Substitutions in a minibinder against a helical site on Q553D3

The site on the protein with UniProt accession Q553D3 posed a problem of mixed chemistry. Its helices presented isoleucine, leucine and phenylalanine side chains among polar groups and charges of both signs. A binder had to cover the nonpolar surface while leaving each polar group either a partner or access to water. All structures and outcomes below came from a computational model and remain unverified by experiment.

Target sequence: NRFKSVNELYSTELSYLNSLLILRDFYFIPMEVEARVTKLFKSEEINKVFSNLKSILQISTEITHLLEERLSVSPVKIGDIFVKFAPIFKIYVEYVNNFDKVAPQLKAMTENPQSKKFFSEQRNKSRVATDINSLLIMPVQRCPRYELLLREILKHTQEDHVEFKNIKSAYESIKDINKYINDR

Starting binder sequence: GSRVKILVIVMGDSPEKLREFAERVIEEARKLAEKLGGKITVRVTEDGNRLLIVITVEGLTPEEAKEIAERLKELAEELAKKLGLEVYIIVEIEK

Structure prediction before any mutation:
């Protein structure tokens, strides 16, 4: 039903945010520390791996907070959130365009045994079985998934429902942004 | 009371211009919040050639929340154009 599809949008956003936080707290920040303290990594290498992750993380943080607030109020209205955020998702272009460079960069870095050990230790500390490559692809997949999630919500929203117009607008806006990201 | 949240993403190649942008927008936000008796919180995230600025003002009437939102959006857009920066702004007013 509609409520389940809206809750799936929220629960997957929270899961996505948690994955971004793992990237920041167990990889990005510790790698910046090692770059300054031990010189294990160069800033250029770190920037190639993570691109504009901090921007994406902040955007997901704000979306998560808004969804939490909207889910606590009846009737649940979330379509306008995605209409408003759609133009900002253009920053995903930078991340997506950089992604082809990420796996080769990580492979090159892990040829150094100290770096390979670092990544293994950080994965253990995070207590997440998912490797860094599987986490790093998640922003590439998120905007297409927003489109699918909004399509499901629209499917379960009757035309006379107060949110029909906004959900339809949100779906169309995200669809357009996905075309924009894909064309760049 | 009502709450306004303003997310500003500003980007450009000059750290000095980004800093000037942030300082002026935040200063105006603080002035407006003080004038209207609102409680302001500001968070800034620096990410390469981007700044992400989250401004929250609480304790406002709906009319005051709308006023702050409109003035800060106008200032941010005018200042970004003047400094040659790209800007995206989201305004959310909550009750």
């Amino acid at each position: 039903n509609r409520f389940k599809s809206v809750n799936e949008l929220y629960s997957t956003e929270l899961s996505y945010l948690n994955s971004l936080l793992i990237l920041r707290d167990f990889y990005f920040i510790p790698m910046e520390v090692e770059a300054r303290v031990t010189k294990l990594f160069k800033s250029e290498e770190i920037n190639k791996v993570f691109s504009n992750l901090k921007s994406i993380l902040q955007i997901s943080t704000e979306i998560t907070h808004l969804l939490e607030e909207r889910l606590s109020v009846s009737p649940v209205k979330i379509g306008d959130i995605f209409v408003k955020f759609a133009p900002i998702f253009k920053i995903y272009v930078e991340y997506v365009n950089n992604f082809d460079k990420v796996a080769p960069q990580l492979k090159a870095m892990t040829e150094n045994p100290q770096s390979k050990k670092f990544f293994s230790e950080q994965r253990n500390k995070s207590r997440v079985a998912t490797d860094i490559n599987s986490l790093l692809i998640m922003p590439v997949q998120r905007c297409p998934r927003y489109e699918l999630l909004l399509r499901e919500i629209l499917k379960h929203t009757q035309e006379d429902h107060v949110e029909f117009k906004n959900i339809k607008s949100a779906y169309e806006s995200i669809k357009d942004i996905n075309k924009y990201i894909n064309d760049r | 009371g009502s709450r306004v949240k303003i997310l500003v993403i500003v980007m450009g190649d000059s750290p000095e211009k980004l800093r000037e942008f942030a300082e002026r927008v935040i200063e105006e936000a603080r002035k407006l919040a003080e004038k209207l008796g609102g409680k302001i919180t500001v968070r800034v995230t620096e990410d390469g050639n981007r700044l992400l600025i989250v401004i929250t003002v609480e304790g406002l009437t709906p009319e005051e929340a709308k006023e702050i939102a409109e003035r800060l959006k106008e200032l941010a857009e005018e200042l970004a154009k003047k400094l040659g920066l790209e800007v995206y702004i989201i305004v959310e007013i909550e009750k």

The 95-residue binder met the site with four strands. Its Leu7, Ile9, Tyr88 and Ile90 covered a patch that included target Ile59, Phe85, Pro87 and Ile88. Binder Thr45 and Asp47 hydrogen-bonded to target Gln58 and Ser55, respectively, and binder Arg3, Lys5, Arg50 and Glu92 formed salt bridges. Each round modified, and was compared with, the best design so far, termed the template.

In round 1, the R43V/L52M variant showed essentially unchanged predicted binding. Binder Met52 lay against target Ser55 and Gln58, as leucine had. Binder Arg43 had only grazed target Gln58 and Glu62, and valine made no lasting contact, so little seemed to have been lost. The starting design remained the template.

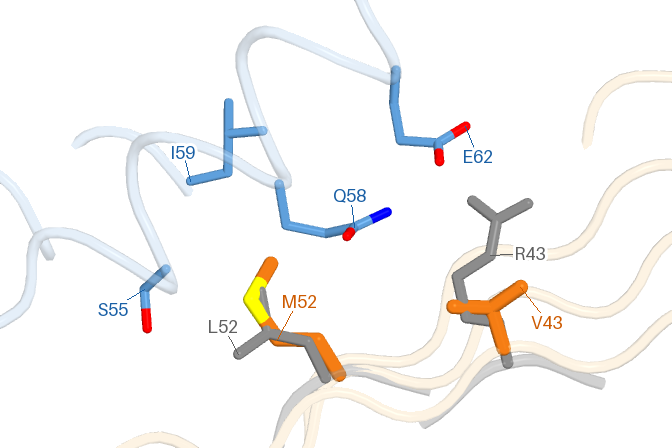
L52M and R43V near target Ser55, Gln58, Ile59 and Glu62, with old side chains in gray, new ones in orange and target residues in blue. The close-ups each come from a single predicted structure, whose polar contacts are dashed; the text follows the consensus of the predictions, so the two can differ.

In round 2, grafting R43V/L52Y onto the template greatly loosened its modelled grip. The binder could not be placed reliably on the target, leaving no contacts to interpret. Because this variant differed from the previous one only at position 52, the tyrosine was implicated, perhaps through the cost of burying its hydroxyl group. The variant was discarded.

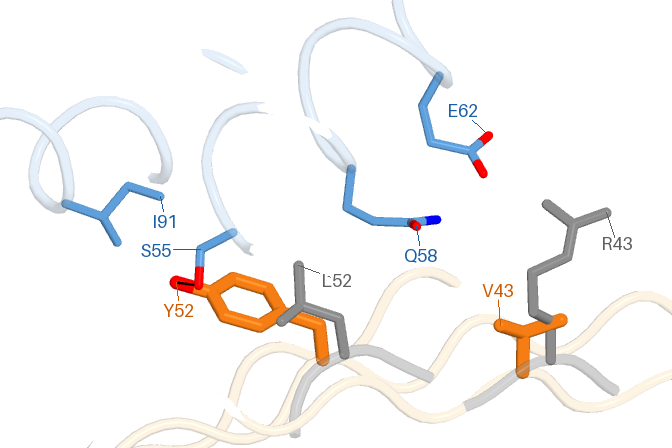
L52Y and R43V with target Ser55, Gln58, Glu62 and Ile91.

In round 3, with R43V/V54I present, computed binding appeared slightly diminished. Binder Val54, on the third strand, had rested against target Glu62, and isoleucine reached target Gln58 as well, while binder Val43 again had no stable partner. The added contact did not explain the small loss, and the template was kept.

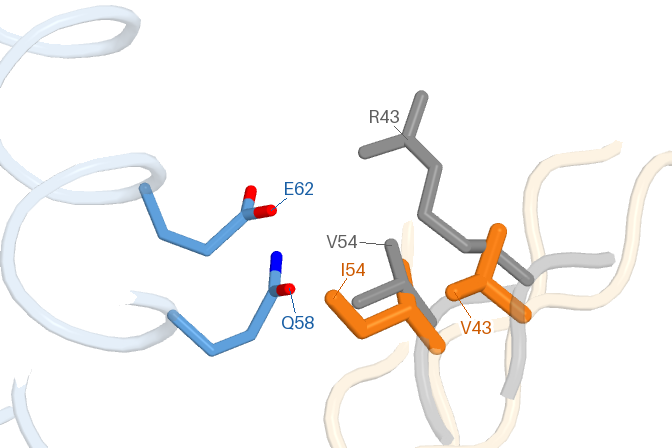
V54I and R43V beside target Gln58 and Glu62.

In round 4, the R43Y variant was expected to bind more tightly than the template. The substitution replaced a second-strand arginine at the fringe of target Gln58 and Glu62 with a tyrosine that made no persistent target contact. The contacts therefore offered no reason for the gain. This variant became the template.

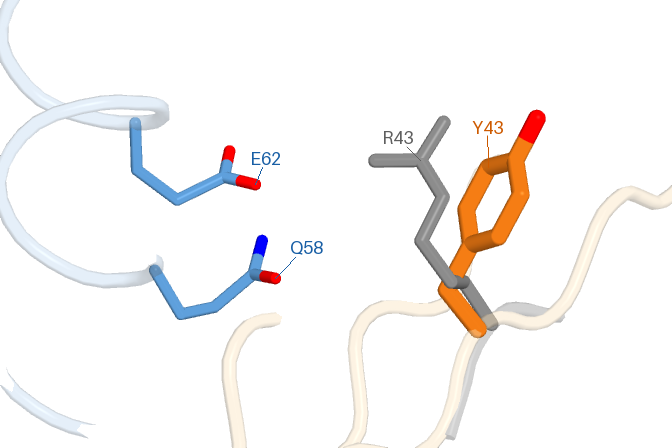
R43Y with target Gln58 and Glu62.

In round 5, the I9M/M11E/Y43V variant was, all told, predicted to bind more strongly. On the first strand, binder Met11 had lacked a stable partner, whereas Glu11 formed a salt bridge with target Lys90. Binder Met9 lay against target Ile88 and Lys90, where isoleucine had met Ile59 and Ile88, and binder Val43 merely brushed target Gln58. Elsewhere, binder Leu7 gained contact with target Glu62, while binder Arg3 lost its salt bridge to target Glu69. The new charge pair and the flexible methionine were plausible contributors, but neither was tested alone. All three substitutions were carried forward.

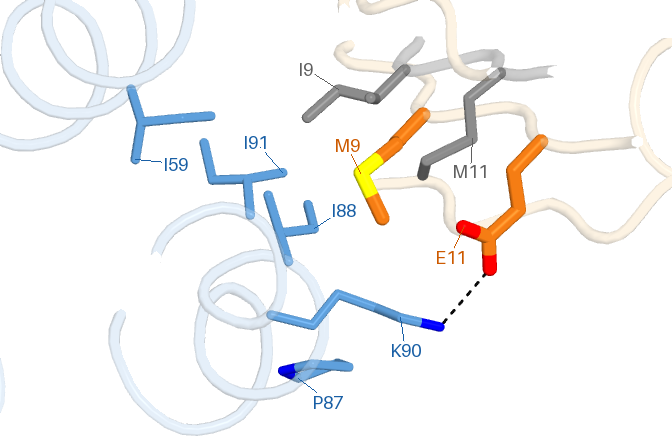
I9M and M11E with target Ile59, Pro87, Ile88, Lys90 and Ile91.

In round 6, the L7Y/E86Y/E94N variant showed about the same predicted binding as the template. Binder Tyr7 kept leucine's contacts with target Glu62 and Phe85 and added a hydrogen bond to the former. Binder Asn94 replaced a close approach of like charges with a hydrogen bond to target Glu69, and position 86 still only skimmed target Lys90. Losses elsewhere, including a hydrogen bond from binder Asp47 to target Ser55, may have offset these gains. None of the substitutions was retained.

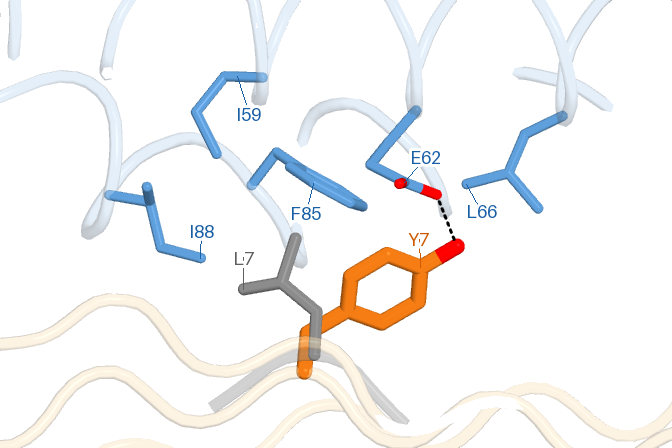
L7Y among target Ile59, Glu62, Leu66, Phe85 and Ile88.

In round 7, grafting K5R/L52F onto the template improved its modelled grip. Binder Arg5 preserved lysine's salt bridge to target Glu62 and also reached target His65. Binder Phe52 covered target Ser55, Gln58 and Ile59, whereas the template's leucine had missed Gln58. The salt bridge from binder Arg3 to target Glu69 also returned. A broad ring without tyrosine's hydroxyl may have suited this surface, although its effect could not be separated from that of the arginine. Both substitutions entered the template.

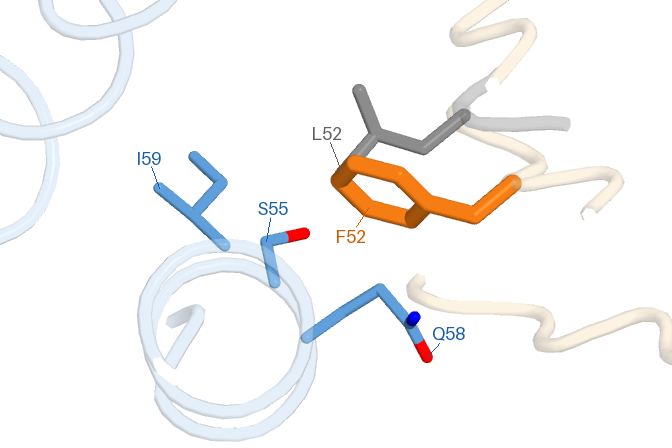
L52F beside target Ser55, Gln58 and Ile59.

In round 8, in the presence of V57I, computed binding appeared unaffected. Neither side chain at this third-strand position engaged the target consistently. The salt bridge from binder Arg50 to target Glu94 disappeared without evident cost, suggesting that it contributed little. The template was unchanged.

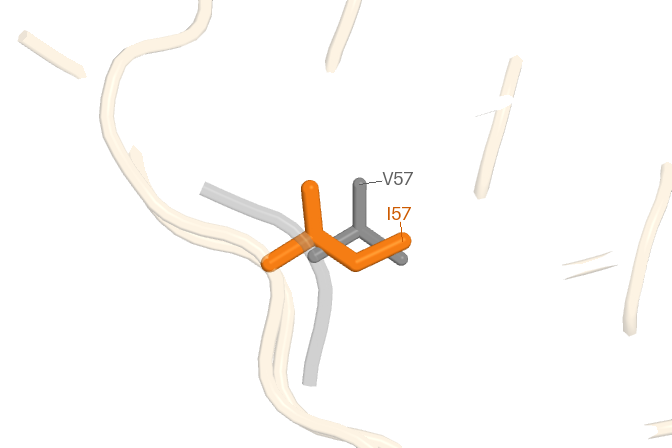
V57I, with no target residue near enough to be drawn.

In round 9, the M9I/E92M/E94R variant was expected to bind far more weakly than the template. Binder Glu92, on the fourth strand, had formed salt bridges with target Arg70 and Lys84. Methionine touched target Leu66 and Lys84 but could not pair with either charge. Binder Ile9 lacked methionine's contact with target Ile91, and the bridge from binder Glu11 to target Lys90 was lost too. These losses probably outweighed a new bridge from binder Arg94 to target Glu69, although no single substitution could be blamed. The variant was set aside.

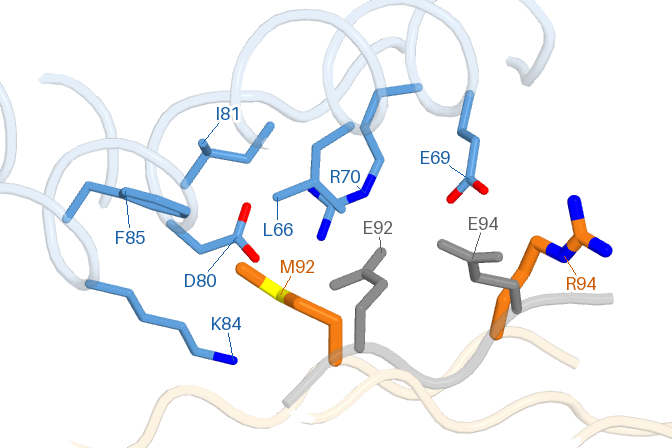
E92M and E94R with target residues including Leu66, Glu69, Arg70, Asp80 and Lys84.

In round 10, the T41R variant was predicted, on balance, to bind no differently. Binder position 41, on the second strand, had no lasting target contact as either threonine or arginine, so the added charge apparently went unused. Threonine was retained.

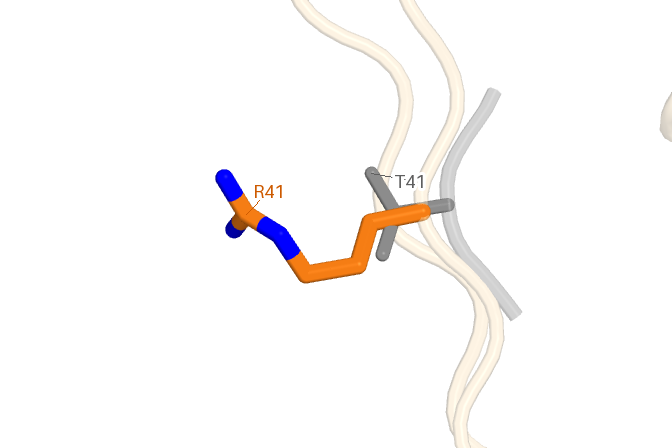
T41R, with no target residue within drawing range.

In round 11, the L7F/V43E/E94R variant showed little change in predicted binding. Binder Phe7 met target Glu62 and Phe85 as leucine had, and binder Glu43 found no partner. Binder Arg94 turned the like-charge approach to target Glu69 into a salt bridge and hydrogen-bonded to target Ser72. However, binder Glu11 lost its bridge to target Lys90, and binder Glu92 came close to the like charge of target Glu69, so gains and losses may have cancelled. The template was kept.

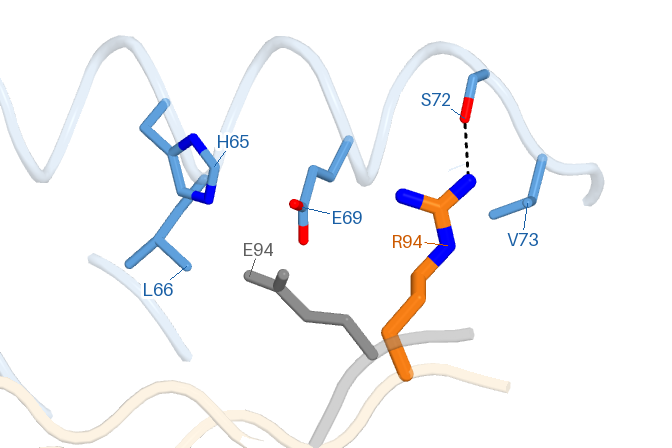
E94R with target His65, Leu66, Glu69, Ser72 and Val73.

In round 12, grafting L7F alone onto the template slightly improved its modelled grip. The side chain's target partners remained Glu62 and Phe85, but an aromatic ring may have fitted against them more fully. Binder Arg5 also settled against target Glu62, while binder Phe52 lost touch with target Ile59 and binder Arg50 lost its salt bridge. The result suggested that V43E/E94R had masked a small benefit in the preceding round. L7F was carried forward.

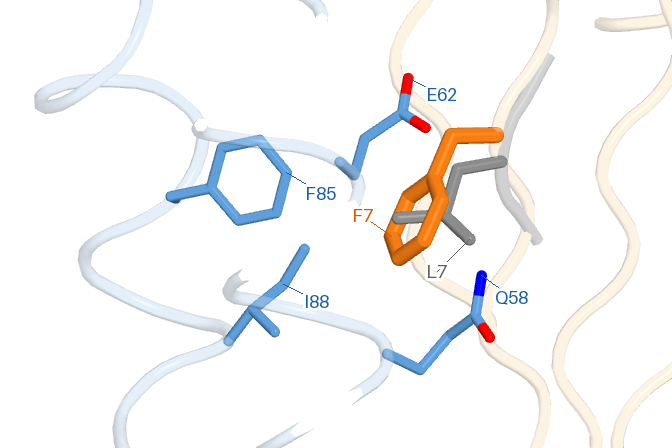
L7F among target Gln58, Glu62, Phe85 and Ile88.

In round 13, with R50L/F52Y present, computed binding appeared greatly diminished. In the template, binder Arg50 had hydrogen-bonded to target Ser55 and lain along target Ile91, while binder Phe52 had covered target Ser55 and Gln58. The variant yielded no trustworthy bound arrangement and was discarded. Both designs bearing Tyr52 had thus behaved alike, consistent with a poorly tolerated hydroxyl, although removing the arginine may also have mattered.

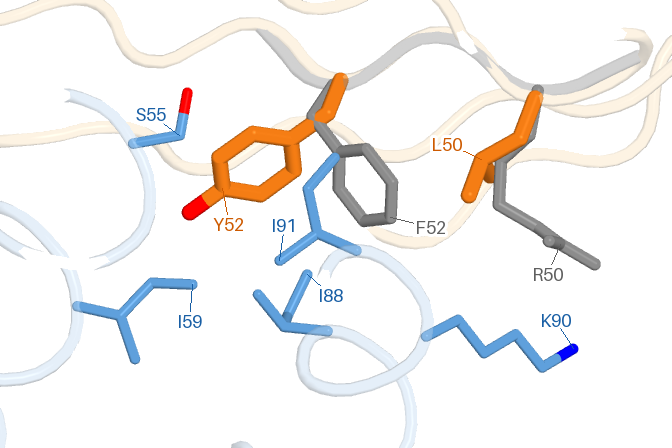
F52Y and R50L, with the old binder superimposed on the new pose, near target Ser55, Ile59, Ile88, Lys90 and Ile91.

In round 14, the F7L/V8I/E94R variant was expected to bind more weakly than the template. Binder Leu7 still touched target Glu62 and Phe85, and position 8 had no stable target contact before or after. Binder Arg94 rested against target Glu69 without forming a salt bridge and lacked glutamate's hydrogen bond to target His65. Reversing L7F probably explained part of the decline, but the remainder could not be assigned. The template was retained.

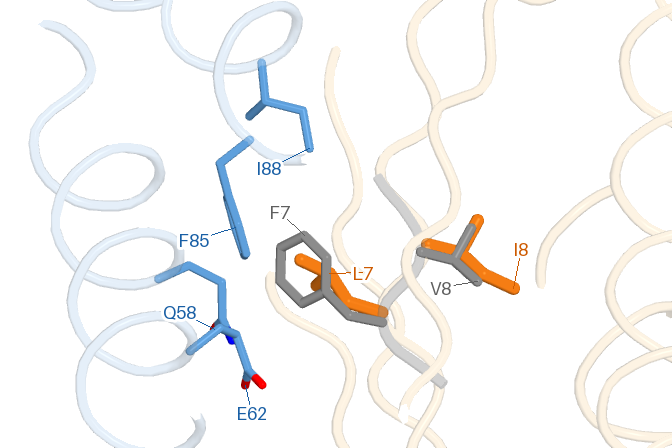
F7L and V8I with target Gln58, Glu62, Phe85 and Ile88.

In round 15, the E92D variant was, overall, predicted to bind more weakly. Binder Asp92 kept the contact with target Leu66 and the salt bridge to target Arg70, but its carboxylate lay near target Glu69 and Asp80. Binder Glu94 also lost its hydrogen bond to target His65. The shorter side chain may have held its charge less favorably among these acidic neighbors, and the substitution was not adopted.

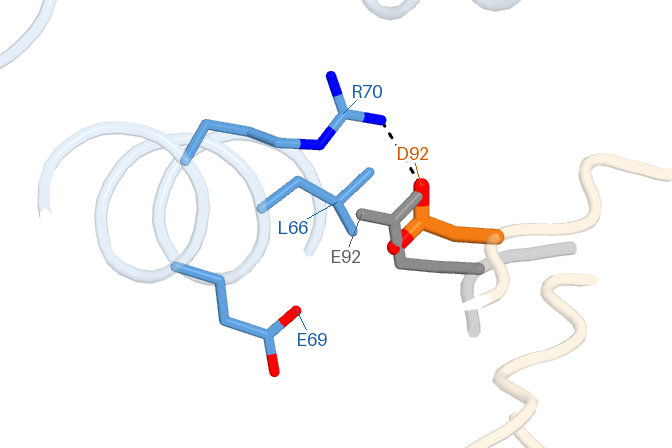
E92D beside target Leu66, Glu69 and Arg70.

The best design was that of round 12, which differed from the start by K5R/L7F/I9M/M11E/R43V/L52F. Its interface was modelled with confidence, and its predicted binding was far better than that of the starting design.

Final binder sequence: GSRVRIFVMVEGDSPEKLREFAERVIEEARKLAEKLGGKITVVVTEDGNRLFIVITVEGLTPEEAKEIAERLKELAEELAKKLGLEVYIIVEIEK

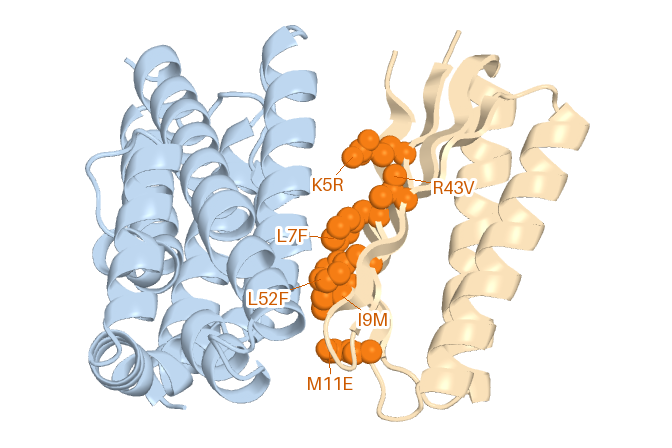
The final complex, with the target in pale blue, the binder in pale orange and side chains that differ from the start as orange spheres.

Taken together, the predictions favored a largely nonpolar center, with binder Phe7, Met9, Tyr88 and Ile90 covering target Phe85, Pro87, Ile88 and Ile91, and binder Phe52 over target Ser55 and Gln58. Of these residues, only Phe7 had its benefit isolated, and that benefit was slight. Around the center, the favored design used polar binder side chains at positions 45, 47 and 50 to hydrogen-bond to target Gln58 and Ser55. It also matched charges, setting binder Arg3 and Arg5 against target Glu69 and Glu62, and binder Glu11 and Glu92 against target Lys90 and Arg70, respectively. The predictions argued against tyrosine at binder position 52, against shortening binder Glu92 and, less certainly, against removing its charge. Replacing binder Glu94, always tried alongside other substitutions, never produced an improved design despite the nearby like charge, so a locally attractive salt bridge was not in itself a guide to stronger predicted binding.